Engineer: How does the starting design sit on its target, a zeta toxin domain-containing protein?

Target: MPKCWIIAGPNGAGKTTFALEYLANVVGCTHFINADLIAAGLSPLAPEQELITAGKLLLKEVENCIHKKKDFAVETTLAGKNYLKLIKRLKAQNWDVDLIYLALPSVELSKERVTERVKHGGHNIPVTALERRFGKSLKNLFEEYSKRVDNCVCFINHLNSPEIVFEKNIAGMIVANQYYYDLLKKKADK

Starting binder: DVEVESEEFVERDRRGRPTAIRQDVVIRVRRGGGRERRRTYRFTFQFPADGRSDDDDRRRRRALLSQFVLSMGFQRGRRRNRRVVLALLEVFLR

In silico complex, binder last:
Amino acid sequence: MPKCWIIAGPNGAGKTTFALEYLANVVGCTHFINADLIAAGLSPLAPEQELITAGKLLLKEVENCIHKKKDFAVETTLAGKNYLKLIKRLKAQNWDVDLIYLALPSVELSKERVTERVKHGGHNIPVTALERRFGKSLKNLFEEYSKRVDNCVCFINHLNSPEIVFEKNIAGMIVANQYYYDLLKKKADK
Amino acid sequence: DVEVESEEFVERDRRGRPTAIRQDVVIRVRRGGGRERRRTYRFTFQFPADGRSDDDDRRRRRALLSQFVLSMGFQRGRRRNRRVVLALLEVFLR
């Protein structure tokens, strides 16, 4: 059964680093499709100039993996609902879809992490976008995405050492850290 | 040394029909000096609407537990996590 992993969370949560370690060490998936990495490969000194091209290449590679039934992983903030259509399509074709969400306890930490990333040559993101995406991502996680994937695991990654908050599938849920579960749920409702 | 306590609750809808079983599991881990770490896990398992809660539900519950064990292995604290994993397995494989 072909499998797709969605690696999700707010900007600055460490999604790319986590994905590379998790995909290599836990599941052995080699098809991690990441638009920022594609852009950096196209133009290492100015990857922001290649973002449109990288996005088109990402979509093409996703379609190729679906056609060939090859396992793949993608990265997203989950702030939009466009991946709901992908999940529905994959499940209709008997794919197994897992969601791995890396949470931060506050938007302030997201802002700090993005600022530090920019100092080291990373992409800048406007503060208003960070604030909008942070709340939408959590709301979409709880209200939409966690209910539609085959498995959802949420880690809190505020100390650069991921800790499980909850894990869920259609049969049930395990809350491993009630404090952070309640905190994230409260922020999702705002 | 690991001590396990669990408590089971039946969740019901507004008509009193059972919708889920919740199990709160408290695991206390002590290492020689008397310092105790307490971990609380809340398991909630849904009742299927049509009463077909046999092999498919059991398979999905085992998949959730199996996936959770893998996710726990990704955390730091390898020896502490192993004892917690064994304690959780004893609760659910009895």
């Amino acid at each position: 059964m072909p499998k797709c992993w969605i690696i999700a969370g707010p900007n600055g949560a460490g999604k790319t680093t986590f994905a590379l370690e998790y995909l290599a060490n836990v599941v052995g998936c080699t098809h991690f499709i990441n638009a920022d990495l594609i852009a950096a490969g196209l133009s290492p000194l100015a990857p922001e100039q290649e973002l449109i091209t990288a996005g088109k290449l990402l979509l093409k590679e996703v379609e190729n993996c679906i056609h060939k039934k090859k396992d793949f992983a993608v990265e997203t903030t989950l702030a939009g609902k466009n991946y709901l259509k992908l999940i529905k399509r994959l499940k209709a074709q008997n794919w197994d879809v897992d969601l791995i969400y890396l949470a931060l306890p506050s938007v302030e930490l997201s802002k700090e992490r993005v600022t530090e990333r920019v100092k080291h040559g990373g992409h800048n993101i406007p503060v208003t976008a960070l604030e909008r995406r942070f709340g939408k991502s959590l709301k979409n996680l709880f209200e939409e995405y966690s209910k539609r994937v085959d498995n959802c695991v949420c880690f809190i990654n505020h100390l650069n050492s991921p800790e499980i908050v909850f894990e869920k599938n259609i049969a049930g849920m395990i809350v491993a850290n009630q404090y952070y579960y309640d905190l994230l749920k409260k922020k999702a409702d705002k | 040394d690991v001590e396990v306590e669990s408590e089971e609750f039946v969740e019901r809808d507004r008509r009193g029909r059972p919708t889920a079983i919740r199990q709160d599991v408290v695991i206390r881990v002590r290492r020689g000096g008397g310092r105790e770490r307490r971990r609380t896990y809340r398991f909630t398992f849904q009742f299927p609407a049509d009463g077909r809660s046999d092999d498919d539900d059991r398979r999905r519950r085992r998949a959730l537990l199996s996936q959770f064990v893998l996710s726990m292995g990704f955390q730091r604290g390898r020896r502490r996590n192993r004892r917690v994993v064994l304690a959780l397995l004893e609760v659910f494989l009895r």

Analyst: The binder's third strand pairs with the target backbone, Arg42 to Val175, Thr44 to Met173 and Gln46 to Ala171. Its first helix lies alongside, with Leu64 and Phe68 against target Ile174 and Phe74 reaching target Phe18, Tyr22 and Val26. All structures and binding changes here are computed predictions, not measurements.

Engineer: What does Phe68Tyr do in the helix?

Analyst: The predicted effect is strongly negative. Tyrosine still touches target Ile164, Ile174 and Ala176 but loses Glu167. Its hydroxyl probably suits this largely nonpolar patch poorly.

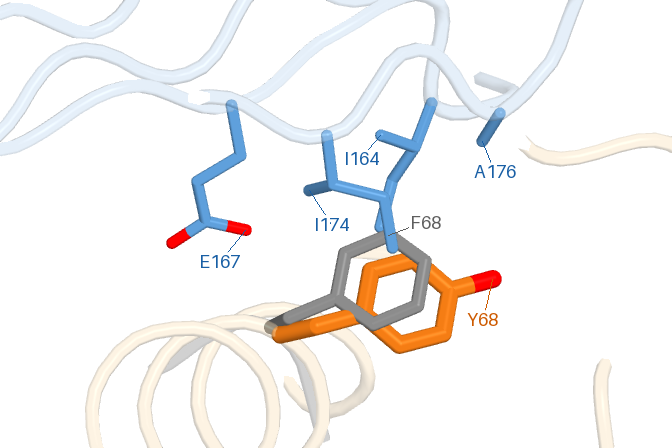
Phe68Tyr beside target Ile164, Glu167, Ile174 and Ala176, with the old side chain gray, the new one orange and target residues blue. The close-ups each come from a single predicted structure, whose polar contacts are dashed; the text counts only contacts that most of the models share.

Engineer: And its neighbor, Gln67Ser?

Analyst: That is predicted to improve binding. Glutamine rests against target Asn151 and Glu167, whereas serine hydrogen-bonds to both, suggesting that a short polar group fits better. Binder Arg52 also gains target Ile170. This becomes the working design.

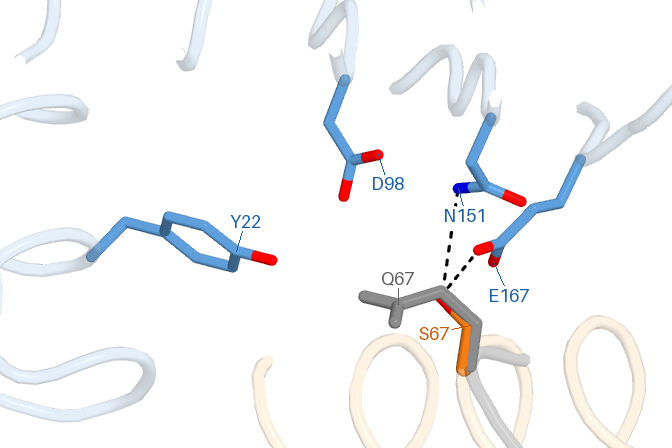
Gln67Ser with target Asn151 and Glu167.

Engineer: What about Asp56Glu + Phe68Tyr, both in the helix?

Analyst: The pair is predicted to bind much worse. Neither acid at 56 makes lasting target contact. Tyrosine keeps phenylalanine's partners and adds target Glu167, so the contacts don't explain the drop, though the earlier trial casts suspicion on the hydroxyl.

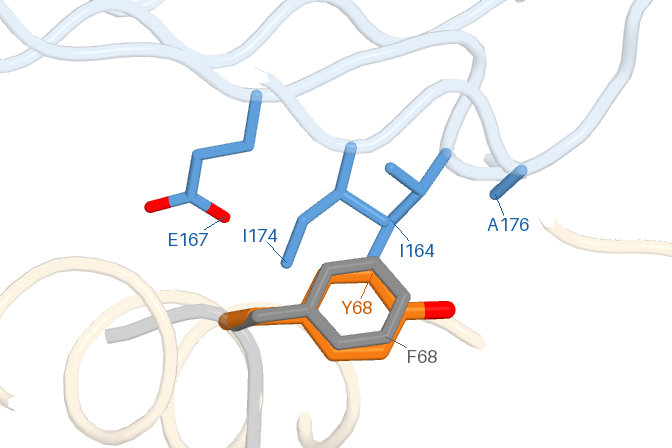
Phe68Tyr with target Ile164, Glu167, Ile174 and Ala176.

Engineer: How does Asp57Met + Leu64Arg fare in that helix?

Analyst: It is predicted to diminish binding sharply, with no reliable placement of the binder. Asp57 only grazes target Ala171, but Leu64 nestles against target Glu167, Lys168 and Gly172 through Ile174. Burying a charge there could be costly, although the substitutions aren't separated.

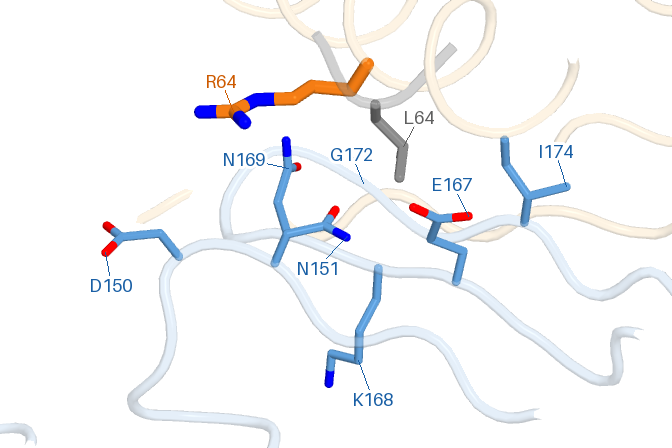
Leu64Arg laid onto the earlier pose, near target Glu167, Lys168, Gly172 and Ile174.

Engineer: What happens on the strand with Phe45Val?

Analyst: The variant is predicted to bind far more weakly. Phenylalanine just brushes target Ala171 and Gly172. Valine meets target Ile174 instead, and the pairing slips by two residues, putting binder Thr44 opposite Val175 and Gln46 opposite Met173. The ring may help hold the strand in register.

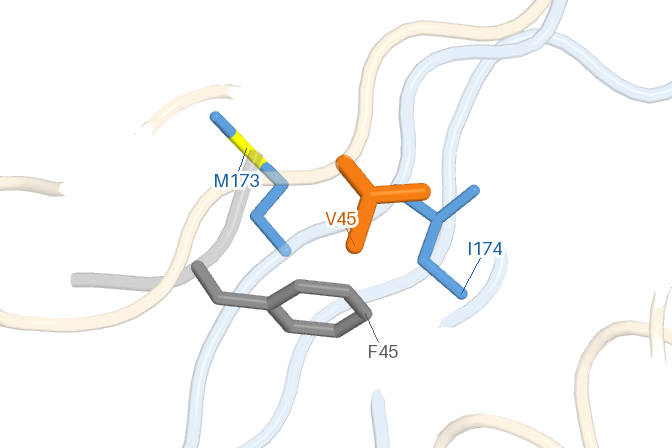
Phe45Val with target Met173 and Ile174, the old binder laid onto the new pose.

Engineer: And Phe45Tyr + Phe68Tyr, on strand and helix?

Analyst: The predicted effect is heavily negative, and the binder's position becomes uncertain. Both rings gain hydroxyls in places that border nonpolar target residues. Phe68Tyr is damaging alone, so Tyr45's share is unknown.

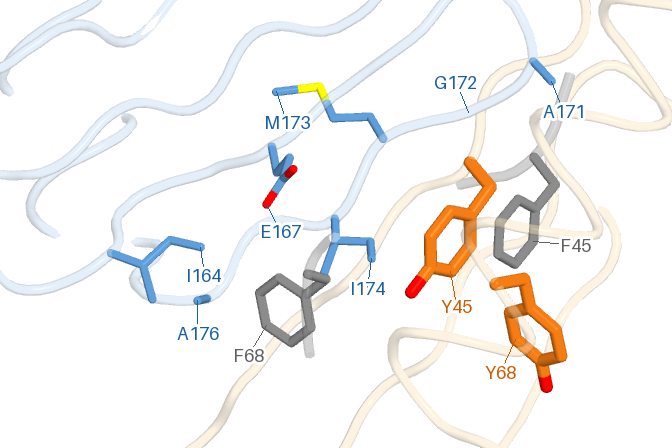
Phe45Tyr + Phe68Tyr laid onto the earlier pose, near target Ile164, Ala171, Gly172 and Ile174.

Engineer: What does Ser71His bring to the helix?

Analyst: Predicted binding is essentially unchanged. Histidine keeps serine's hydrogen bond to target Glu167, adds one to Tyr22, and lies against Tyr22, Val153, Phe155 and Ile164. The contacts don't reveal why this brings no gain. The working design keeps serine.

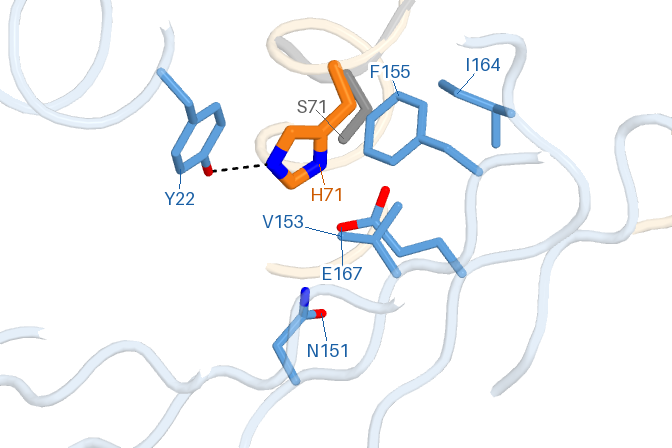
Ser71His among target Tyr22, Val153, Phe155, Ile164 and Glu167.

Engineer: What about Phe68Tyr alone, now that Ser67 is present?

Analyst: It is predicted to impair binding severely. Phenylalanine sits on target Ile164, Ile174 and Ala176, while the tyrosine variant has no dependable docking arrangement. That again suggests a hydroxyl is unwelcome here.

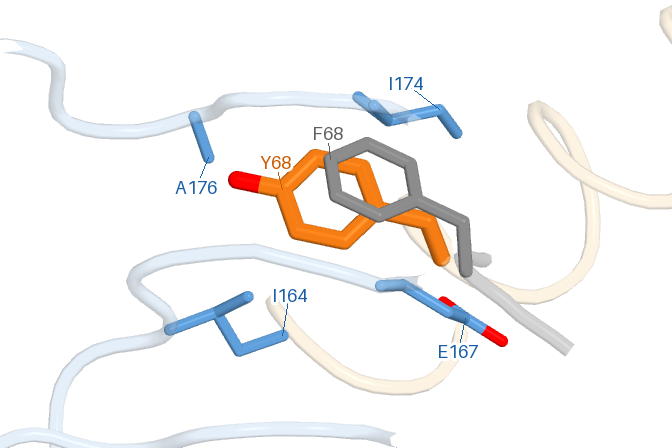
Phe68Tyr with target Ile164, Glu167, Ile174 and Ala176.

Engineer: And Leu65Glu, also helical?

Analyst: This variant is predicted to bind much worse and cannot be placed with confidence. Leucine only skims target Ile174, so lost contact explains little. A charge may disturb the nonpolar packing between the binder's helix and strand.

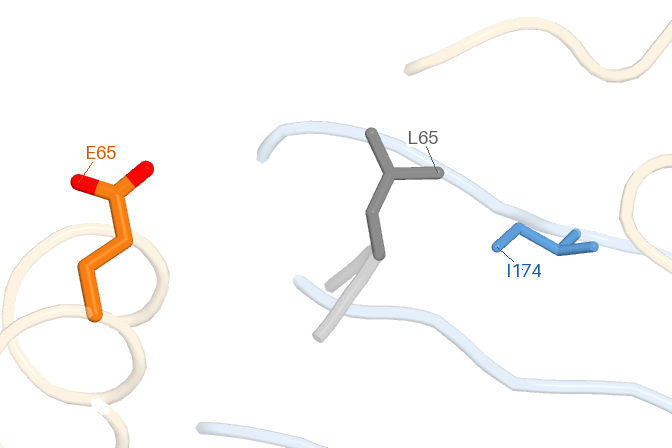
Leu65Glu laid onto the earlier pose, near target Ile174.

Engineer: How about Arg60Lys, earlier in the helix?

Analyst: The predicted effect is neutral. Both residues touch target Ile170 and form a backbone hydrogen bond with Asn169, so either long, basic side chain seems to serve. Arginine stays.

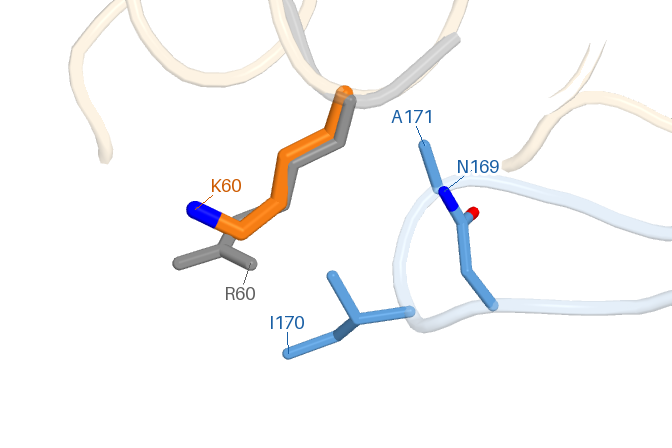
Arg60Lys with target Asn169, Ile170 and Ala171.

Engineer: What does Ser71His + Phe74Leu do near the helix's end?

Analyst: Together they are predicted to boost binding. Histidine again hydrogen-bonds to target Tyr22 and Glu167 and meets Val153, Phe155 and Ile164. Phe74 spans target Phe18, Glu21, Tyr22, Val26 and Phe155, whereas leucine retains only Tyr22. Binder Leu70 picks up Val26, and Ser67 loses its bond to Asn151. Since histidine alone is neutral, the smaller leucine may give it room, but leucine could also help independently. Both enter the working design.

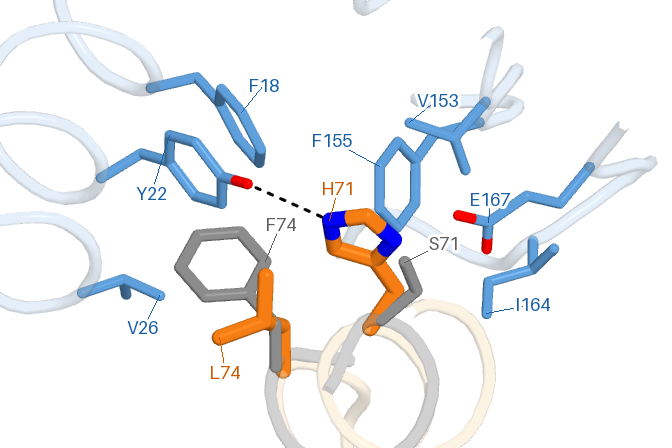
Ser71His + Phe74Leu with target Phe18, Tyr22, Val26, Phe155 and Glu167.

Engineer: On this background, what comes of Phe45Tyr + Phe68Tyr?

Analyst: The pair is predicted to bind far more weakly. No trustworthy structure emerges to replace the one with Phe68 against target Ile164 and Ile174 and Phe45 near Ala171. The changes at 71 and 74 apparently don't offset the added hydroxyls.

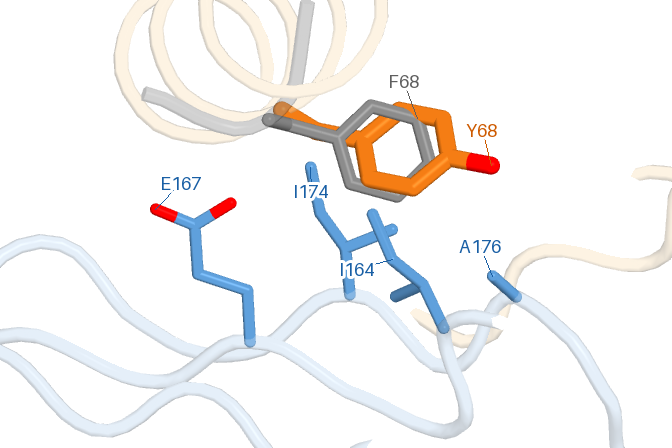
Phe68Tyr with target Ile164, Glu167, Ile174 and Ala176.

Engineer: And Arg42Asn + Met72Tyr, on strand and helix?

Analyst: The predicted effect is negative, though more moderate. Asparagine preserves the backbone pairing with target Val175, and tyrosine touches Ile164 as methionine does. Binder Gln46 no longer rests against Ala171. Asparagine's weaker strand preference or tyrosine's bulk might matter, but neither is isolated.

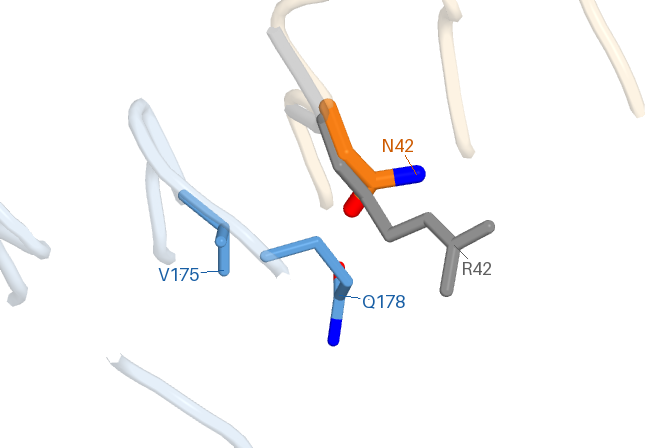
Arg42Asn with target Val175 and Gln178.

Engineer: What about Gln46Leu on the strand, as Gln46Leu + Phe68Tyr?

Analyst: That is predicted to diminish binding greatly. Tyrosine keeps most of phenylalanine's contacts, but the strand slips again: Leu46 pairs with target Met173 instead of Ala171, and binder Arg42 loses Val175. With Tyr68 present, leucine's own effect can't be judged.

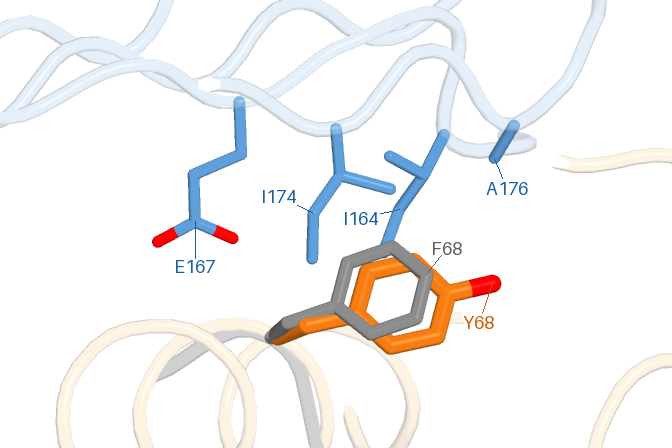
Phe68Tyr with target Ile164, Glu167, Ile174 and Ala176.

Engineer: How does Phe43Tyr fare on the strand?

Analyst: It is predicted to impair binding markedly. The ring moves from target Ile174 to Ala176, the binder shifts, and the backbone bonds from Arg42 to Val175 and Thr44 to Met173 disappear. The original spot likely has no good partner for a hydroxyl.

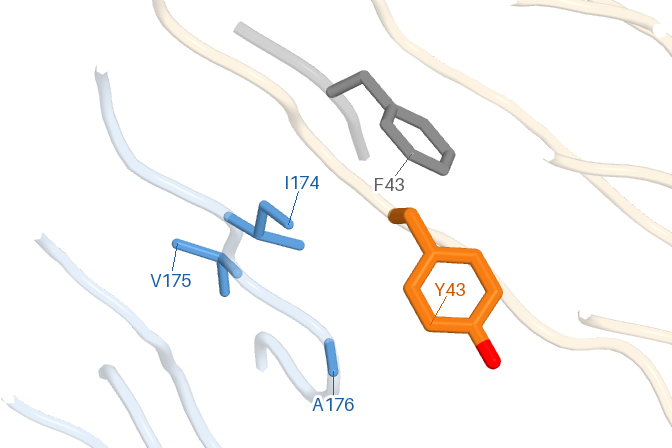
Phe43Tyr with target Ile174, Val175 and Ala176, the old binder laid onto the new pose.

Engineer: And Phe45Ser on the same strand?

Analyst: The predicted effect is strongly negative. Serine gives up even the ring's light touch on target Ala171 and Gly172. Binder Gln46 also loses its packing against Ala171, as does Gln75 against Ile164. As with valine, removing the ring may leave the binding face poorly supported.

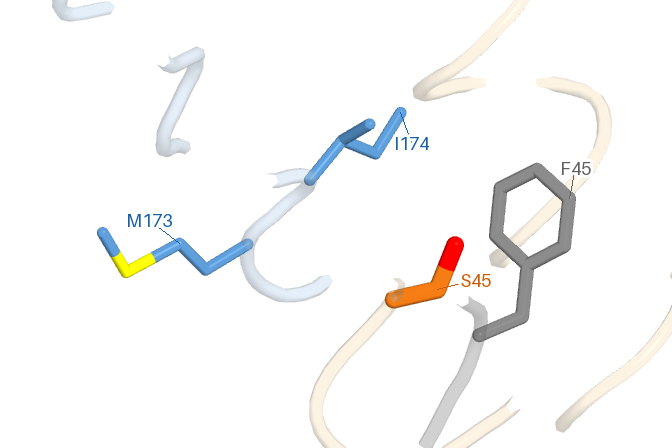
Phe45Ser with target Met173 and Ile174, the old binder laid onto the new pose.

Engineer: Which design comes out best overall?

Analyst: The one carrying Gln67Ser + Ser71His + Phe74Leu. It is predicted to bind more tightly than the start, with a confidently modelled interface.

Final binder: DVEVESEEFVERDRRGRPTAIRQDVVIRVRRGGGRERRRTYRFTFQFPADGRSDDDDRRRRRALLSSFVLHMGLQRGRRRNRRVVLALLEVFLR

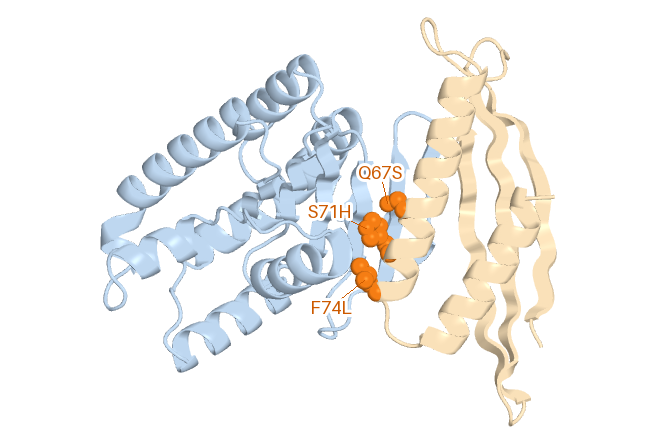
The final complex, with the target pale blue, the binder pale orange and side chains that differ from the start as orange spheres.

Engineer: So what does this target want from a binder?

Analyst: The predictions favor a strand whose positions 42, 44 and 46 pair with target Val175, Met173 and Ala171, beside a nonpolar surface of binder Phe43, Leu64 and Phe68 covering target Ile174. Phe45 and Leu65 are worth keeping despite their light contact. Near target Glu167, they favor a small hydrogen-bonding serine at 67, and histidine at 71 combined with leucine at 74 against target Tyr22. Position 60 accepts arginine or lysine. They disfavor tyrosine at 43 or 68, small side chains at 45, glutamate at 65 and, less certainly, arginine at 64.